An exposed methionine, with an aspartate and several arginines nearby, lies at the heart of this site on a DUF934 domain-containing protein from Alphaproteobacteria. A 90-residue minibinder covers it with its second helix, its third helix and the loop between them.

Target sequence: MSEFFLVRDDGFHADDGAEPVVLASDAEVEDLVGLLGLDLVAIDFPSMTDGRGFSLARRLRELGYQGRLRAVGKLIADQYAMARRVGFDEVRIPADLARRQPEEQWLFRADWQDFDHRARLAG

Starting binder: MRERLKRQRKRGKKLLKELRAAYRRARREGAPKKKIKRGSRLIDMLEVPIMFIEILIPLGFSPASTLEERMKLMDGFDKLFDAVEDWINQ

All structures and outcomes here come from computation, not experiment. Each round makes substitutions in the incumbent, the best binder so far.

## Round 1: K72Y

Binder K72, in helix 3, only grazes target T49. If the incumbent acquires K72Y, which way does binding move?

Prediction: Probably nowhere. The tyrosine rests against target M48 and T49, but binder S65 loses its hydrogen bond to target D78, perhaps offsetting the gain. The starting design stays.

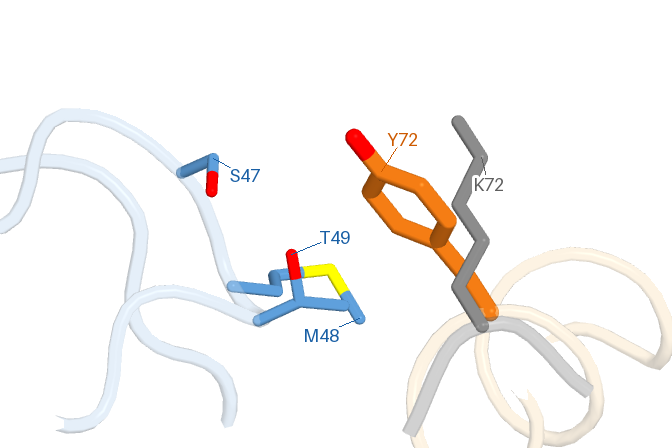
K72Y near target M48 and T49, with the old side chain gray, the new one orange and target residues blue. Here and below, any dashes link polar atoms that lie close in one sampled model; the text goes by what most predictions agree on, which may be fewer bonds.

## Round 2: V48N

Binder V48, in helix 2, sits against target F54, S55 and M82. What does V48N do to affinity?

Prediction: It leaves it about unchanged, so valine stays. Asparagine still touches target F54 and M82 and hydrogen-bonds to S55 and R58, which may repay the cost of burying an amide.

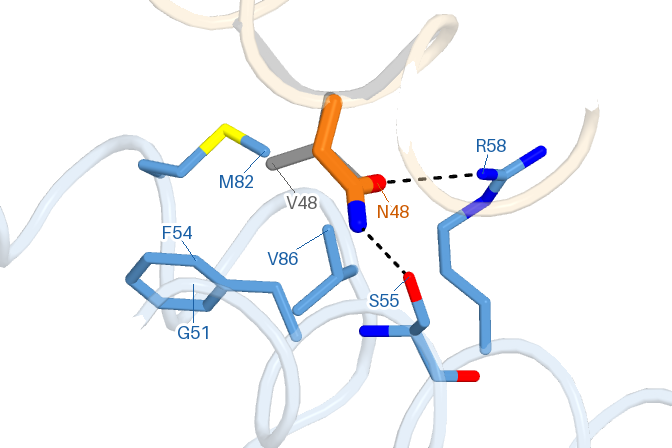
V48N among target F54, S55, R58 and M82.

## Round 3: K37R and F52L

In helix 2, binder K37 forms salt bridges with target E28 and E30, while binder F52 covers target D78, Q79 and M82. Do K37R and F52L compromise binding?

Prediction: No, they roughly match the incumbent, which stays. Arginine merely brushes target E28, and leucine retains Q79 and M82. The salt bridges seem dispensable, and a smaller hydrophobe appears adequate at 52.

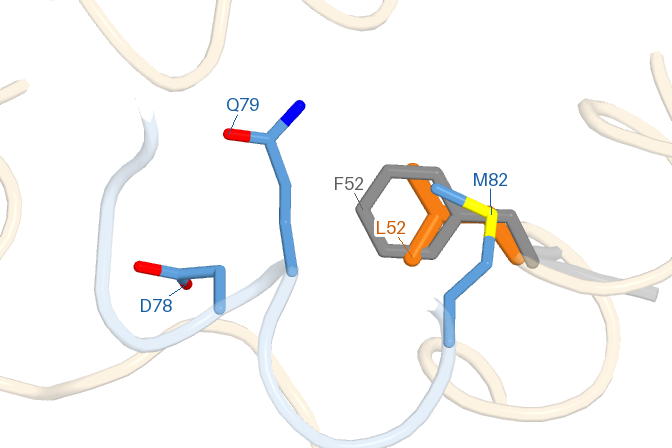
F52L beside target D78, Q79 and M82.

## Round 4: S62T

Binder S62, in the loop, hydrogen-bonds to target Q105 and makes a backbone hydrogen bond with D78. Is S62T favourable or unfavourable?

Prediction: Neither; it looks neutral and is not kept. Threonine preserves those bonds, adds others to target D78 and Q101, and touches A77. The richer contacts do not explain the flat result.

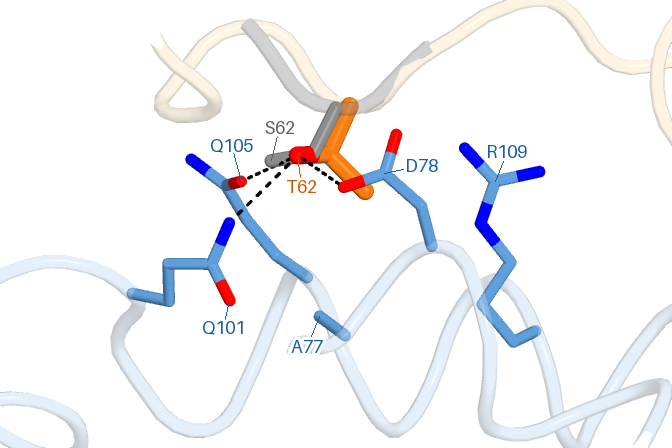
S62T with target A77, D78, Q101 and Q105.

## Round 5: A64I

Binder A64, also in the loop, touches target Q101 and makes a backbone hydrogen bond with R100. Where would A64I send binding?

Prediction: Sharply downward, most likely, so alanine stays. Isoleucine contacts target Q101 and Q105, but the R100 bond disappears, as does binder S65's bond to target D78. A branched hydrophobe may displace the loop.

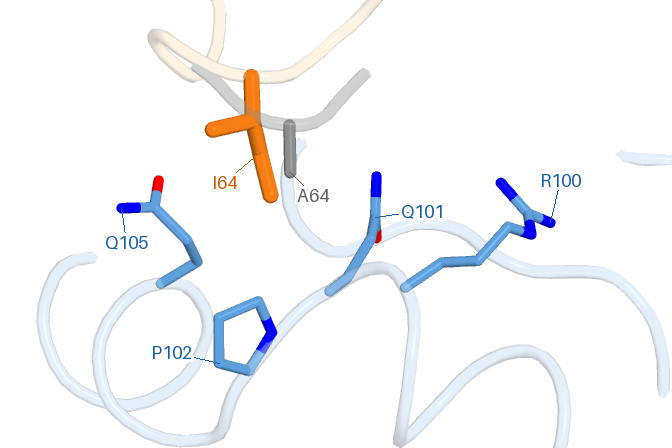
A64I near target R100, Q101 and Q105.

## Round 6: S65T and K72E

Binder loop residue S65 hydrogen-bonds to target D78, and binder K72 hardly reaches target T49. How do S65T and K72E affect affinity?

Prediction: They raise it, and both enter the incumbent. Threonine nestles against target D78 and bonds to both D78 and Q101, while glutamate touches M48. A better-anchored loop is plausible, though neither substitution can be credited alone.

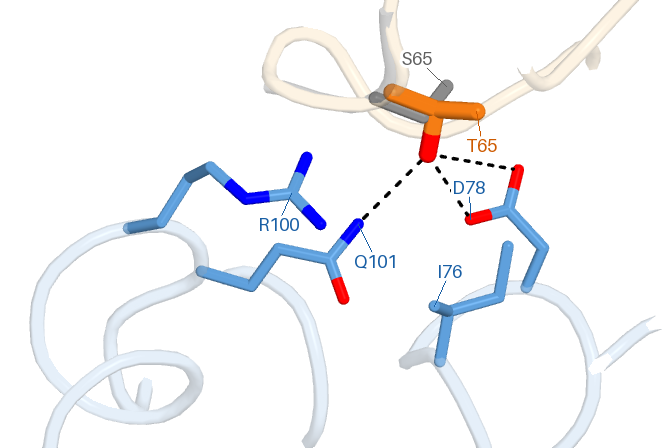
S65T beside target D78 and Q101.

## Round 7: V48W and G60H

Binder V48 now touches target F54 and M82; the binder's loop residue G60 makes a backbone hydrogen bond with target R109. Do V48W and G60H compromise binding?

Prediction: Yes, severely, and both are dropped. Histidine keeps the backbone bond and tryptophan adds target G51, but binder S62 trades hydrogen bonds with target D78 and R109 for one with Q105. Either larger residue might shift the loop.

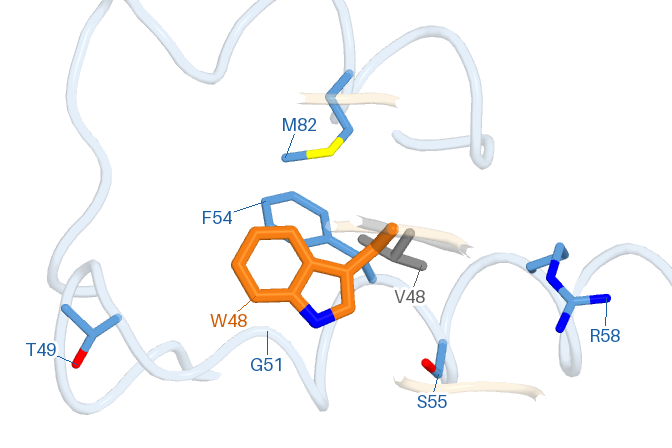
V48W among target G51, F54 and M82.

## Round 8: F52V and L59F

Binder F52 covers target D78, Q79 and M82. Binder L59, ending helix 2, meets target F108, R109 and F115. State whether F52V with L59F is favourable or unfavourable.

Prediction: Strongly unfavourable, so the incumbent stands. Valine reaches only target M82, and phenylalanine meets F108 and W112. Binder I55 also loses target M82 and F115, suggesting a poorer hydrophobic fit from either substitution or both.

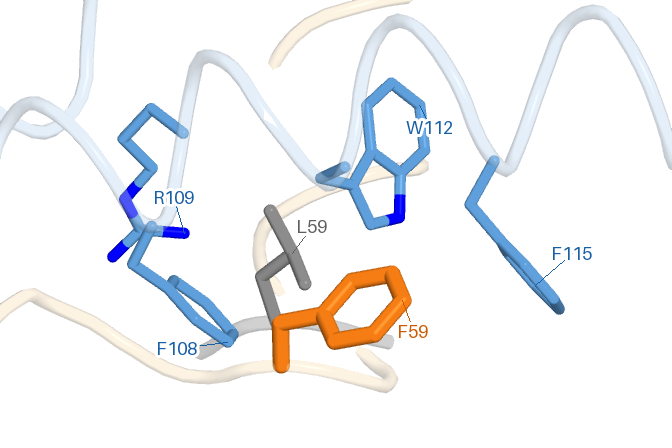
L59F with target F108, R109, W112 and F115.

## Round 9: R41W and L56T

In helix 2, binder R41 has no lasting partner, and binder L56 skims target D78 and R109. With R41W and L56T, which way would binding go?

Prediction: It probably stays flat, and neither is kept. Tryptophan leans on target R52, while threonine makes no persistent contact. Both positions seem peripheral in this design.

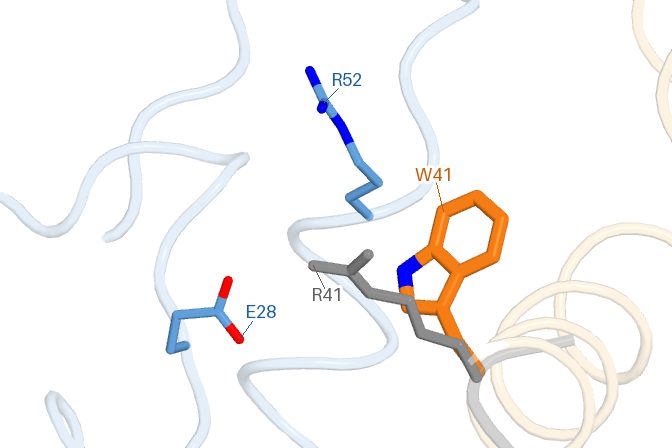
R41W near target E28 and R52.

## Round 10: T65Y

Binder T65 hydrogen-bonds to target D78 and Q101. What does T65Y do to affinity?

Prediction: It lowers it greatly, so threonine stays. No reliable bound arrangement emerges, leaving no contacts to interpret. The ring is probably too large for this polar niche.

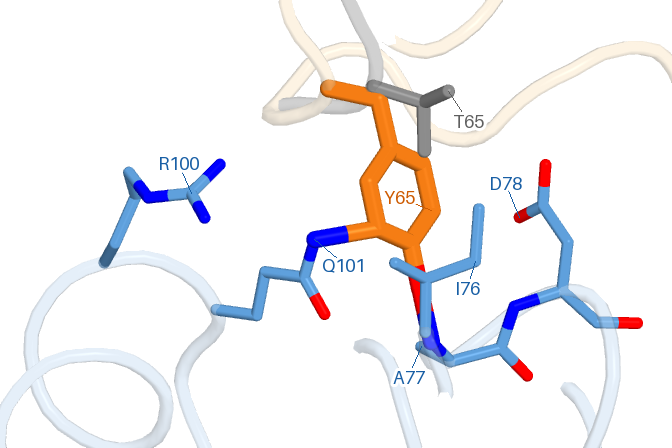
T65Y with target I76, D78 and Q101.

## Round 11: R41Y and E69Y

Binder R41 remains unpartnered, while binder E69, in helix 3, touches target M48 and forms a salt bridge with R100. Do R41Y and E69Y weaken binding?

Prediction: Yes, by a wide margin, and both are discarded. Binder Y41 grazes target R52; binder Y69 bonds to the backbone of target M48 and touches T49 and I76. Target R100 loses both the salt bridge and its contacts with binder A64, a plausible cause.

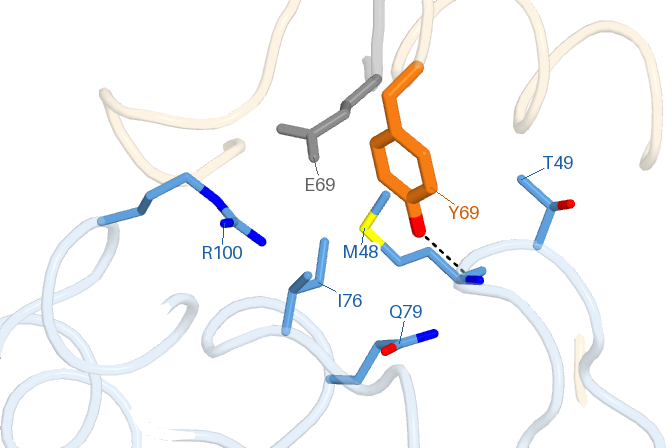
E69Y among target M48, T49, I76 and R100.

## Round 12: P58L and S62F

Binder P58, in helix 2, rests on target F115, and binder S62 now hydrogen-bonds to target D78 and R109. Is P58L with S62F favourable or unfavourable?

Prediction: Very unfavourable, so neither carries forward. Leucine loses target F115. Phenylalanine spreads over target A77, D78, Q105, F108 and R109 but keeps only the backbone bond to D78. The added packing apparently cannot repay these losses.

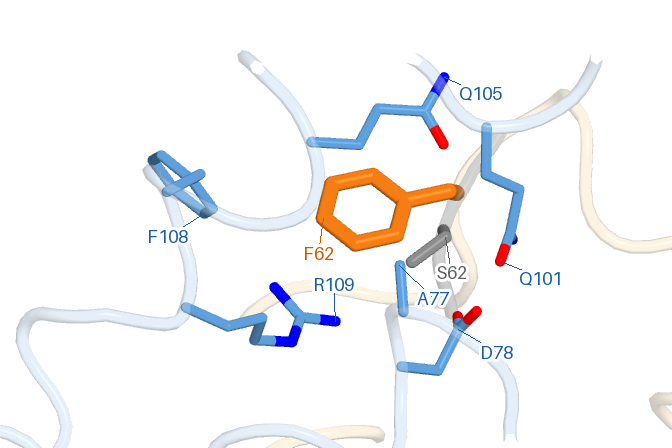
S62F among target D78, Q105, F108 and R109.

## Round 13: M45D

Binder M45, in helix 2, lies against target R52. If the incumbent takes M45D, where does binding move?

Prediction: Upward, most likely, and this becomes the incumbent. Aspartate hydrogen-bonds to target S55, and binder R41 now bonds to the target backbone at S25 and A27. A short acidic side chain probably suits this arginine-rich surface better than methionine.

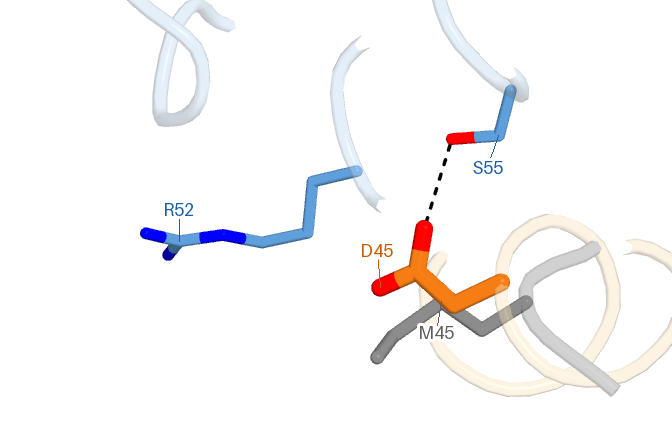
M45D beside target R52 and S55.

## Round 14: M51E

Binder M51, in helix 2, contacts target M82, R85 and V86. What happens to affinity with M51E?

Prediction: It is essentially unchanged, and methionine stays. Glutamate keeps target M82 and trades the other contacts for a salt bridge with R58, seemingly an even exchange.

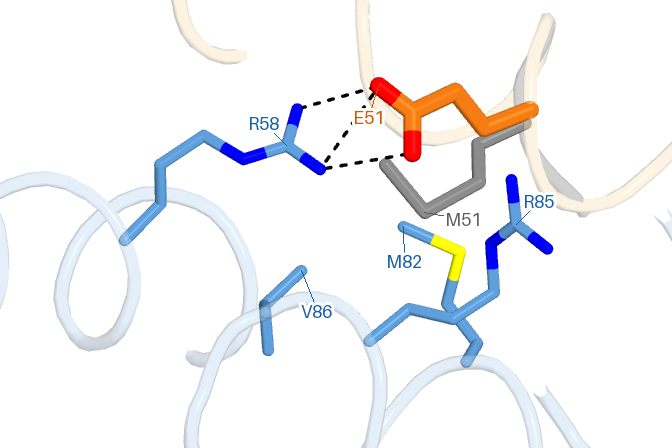
M51E with target R58, M82, R85 and V86.

## Round 15: P49Q and A64D

Binder P49, in helix 2, has no stable target contact. Binder A64 touches target R100 and Q101, with a backbone bond to R100. Do P49Q and A64D compromise binding?

Prediction: No, they improve it, and both are kept. Glutamine finds no partner, and aspartate preserves alanine's contacts, unlike isoleucine earlier. Contacts alone do not explain the gain. Removing proline may steady the helix, or the acid may complement target R100.

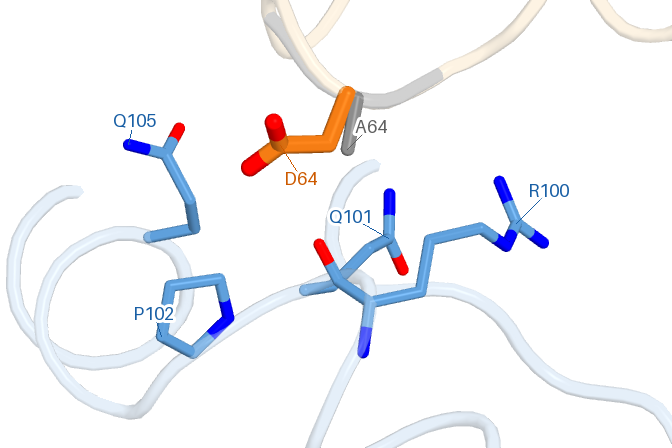
A64D near target R100 and Q101.

## Round 16: V48F and T65F

Binder V48 fits against target F54, S55, R58 and M82, while binder T65 bonds to target D78 and Q101. State whether V48F with T65F is favourable or unfavourable.

Prediction: Highly unfavourable, and the incumbent holds. Binder F48 exchanges target M82 for V86, while binder F65 touches target I76 and loses threonine's hydrogen bonds. Crowding at either position would fit rounds 7 and 10.

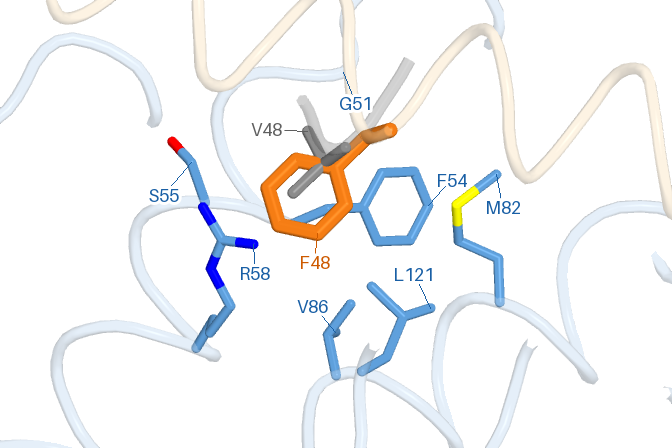
V48F among target F54, S55, R58, M82 and V86.

## What the target wants

The best design comes from round 15 and carries M45D, P49Q, A64D, S65T and K72E. It is predicted to bind far better than the start, with a confidently modelled interface.

Final binder: MRERLKRQRKRGKKLLKELRAAYRRARREGAPKKKIKRGSRLIDDLEVQIMFIEILIPLGFSPDTTLEERMELMDGFDKLFDAVEDWINQ

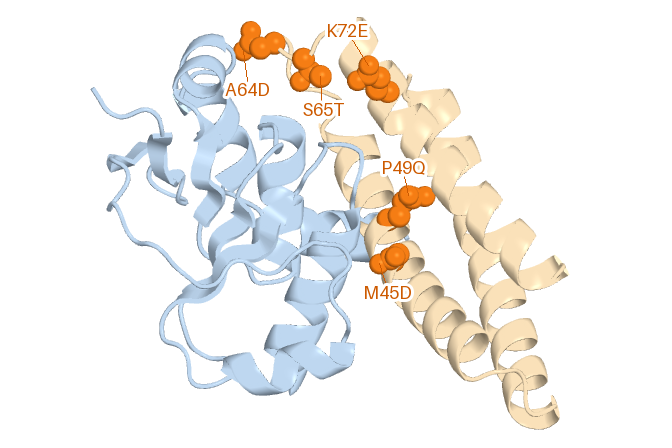
The final complex, with the target pale blue, the binder pale orange and side chains that differ from the start as orange spheres.

The predictions favour a hydrophobic face of binder V48, M51, F52 and I55 around target M82, extended by binder L59 on target F108. Asparagine at 48 or glutamate at 51 is tolerated, each finding a polar partner. Around this face they favour acids: binder D44, D45, E47 and E69 near target R59, R52, R58 and R100, respectively.

In the binder's loop, they favour serine or threonine at 62 and threonine at 65, facing target D78, with a residue at 64 that preserves the backbone bond to target R100. They argue against isoleucine at 64 and aromatic rings at 65. Rings at 48, 59, 60, 62 and 69, valine at 52 and leucine at 58 also look risky, although each appears only alongside another substitution.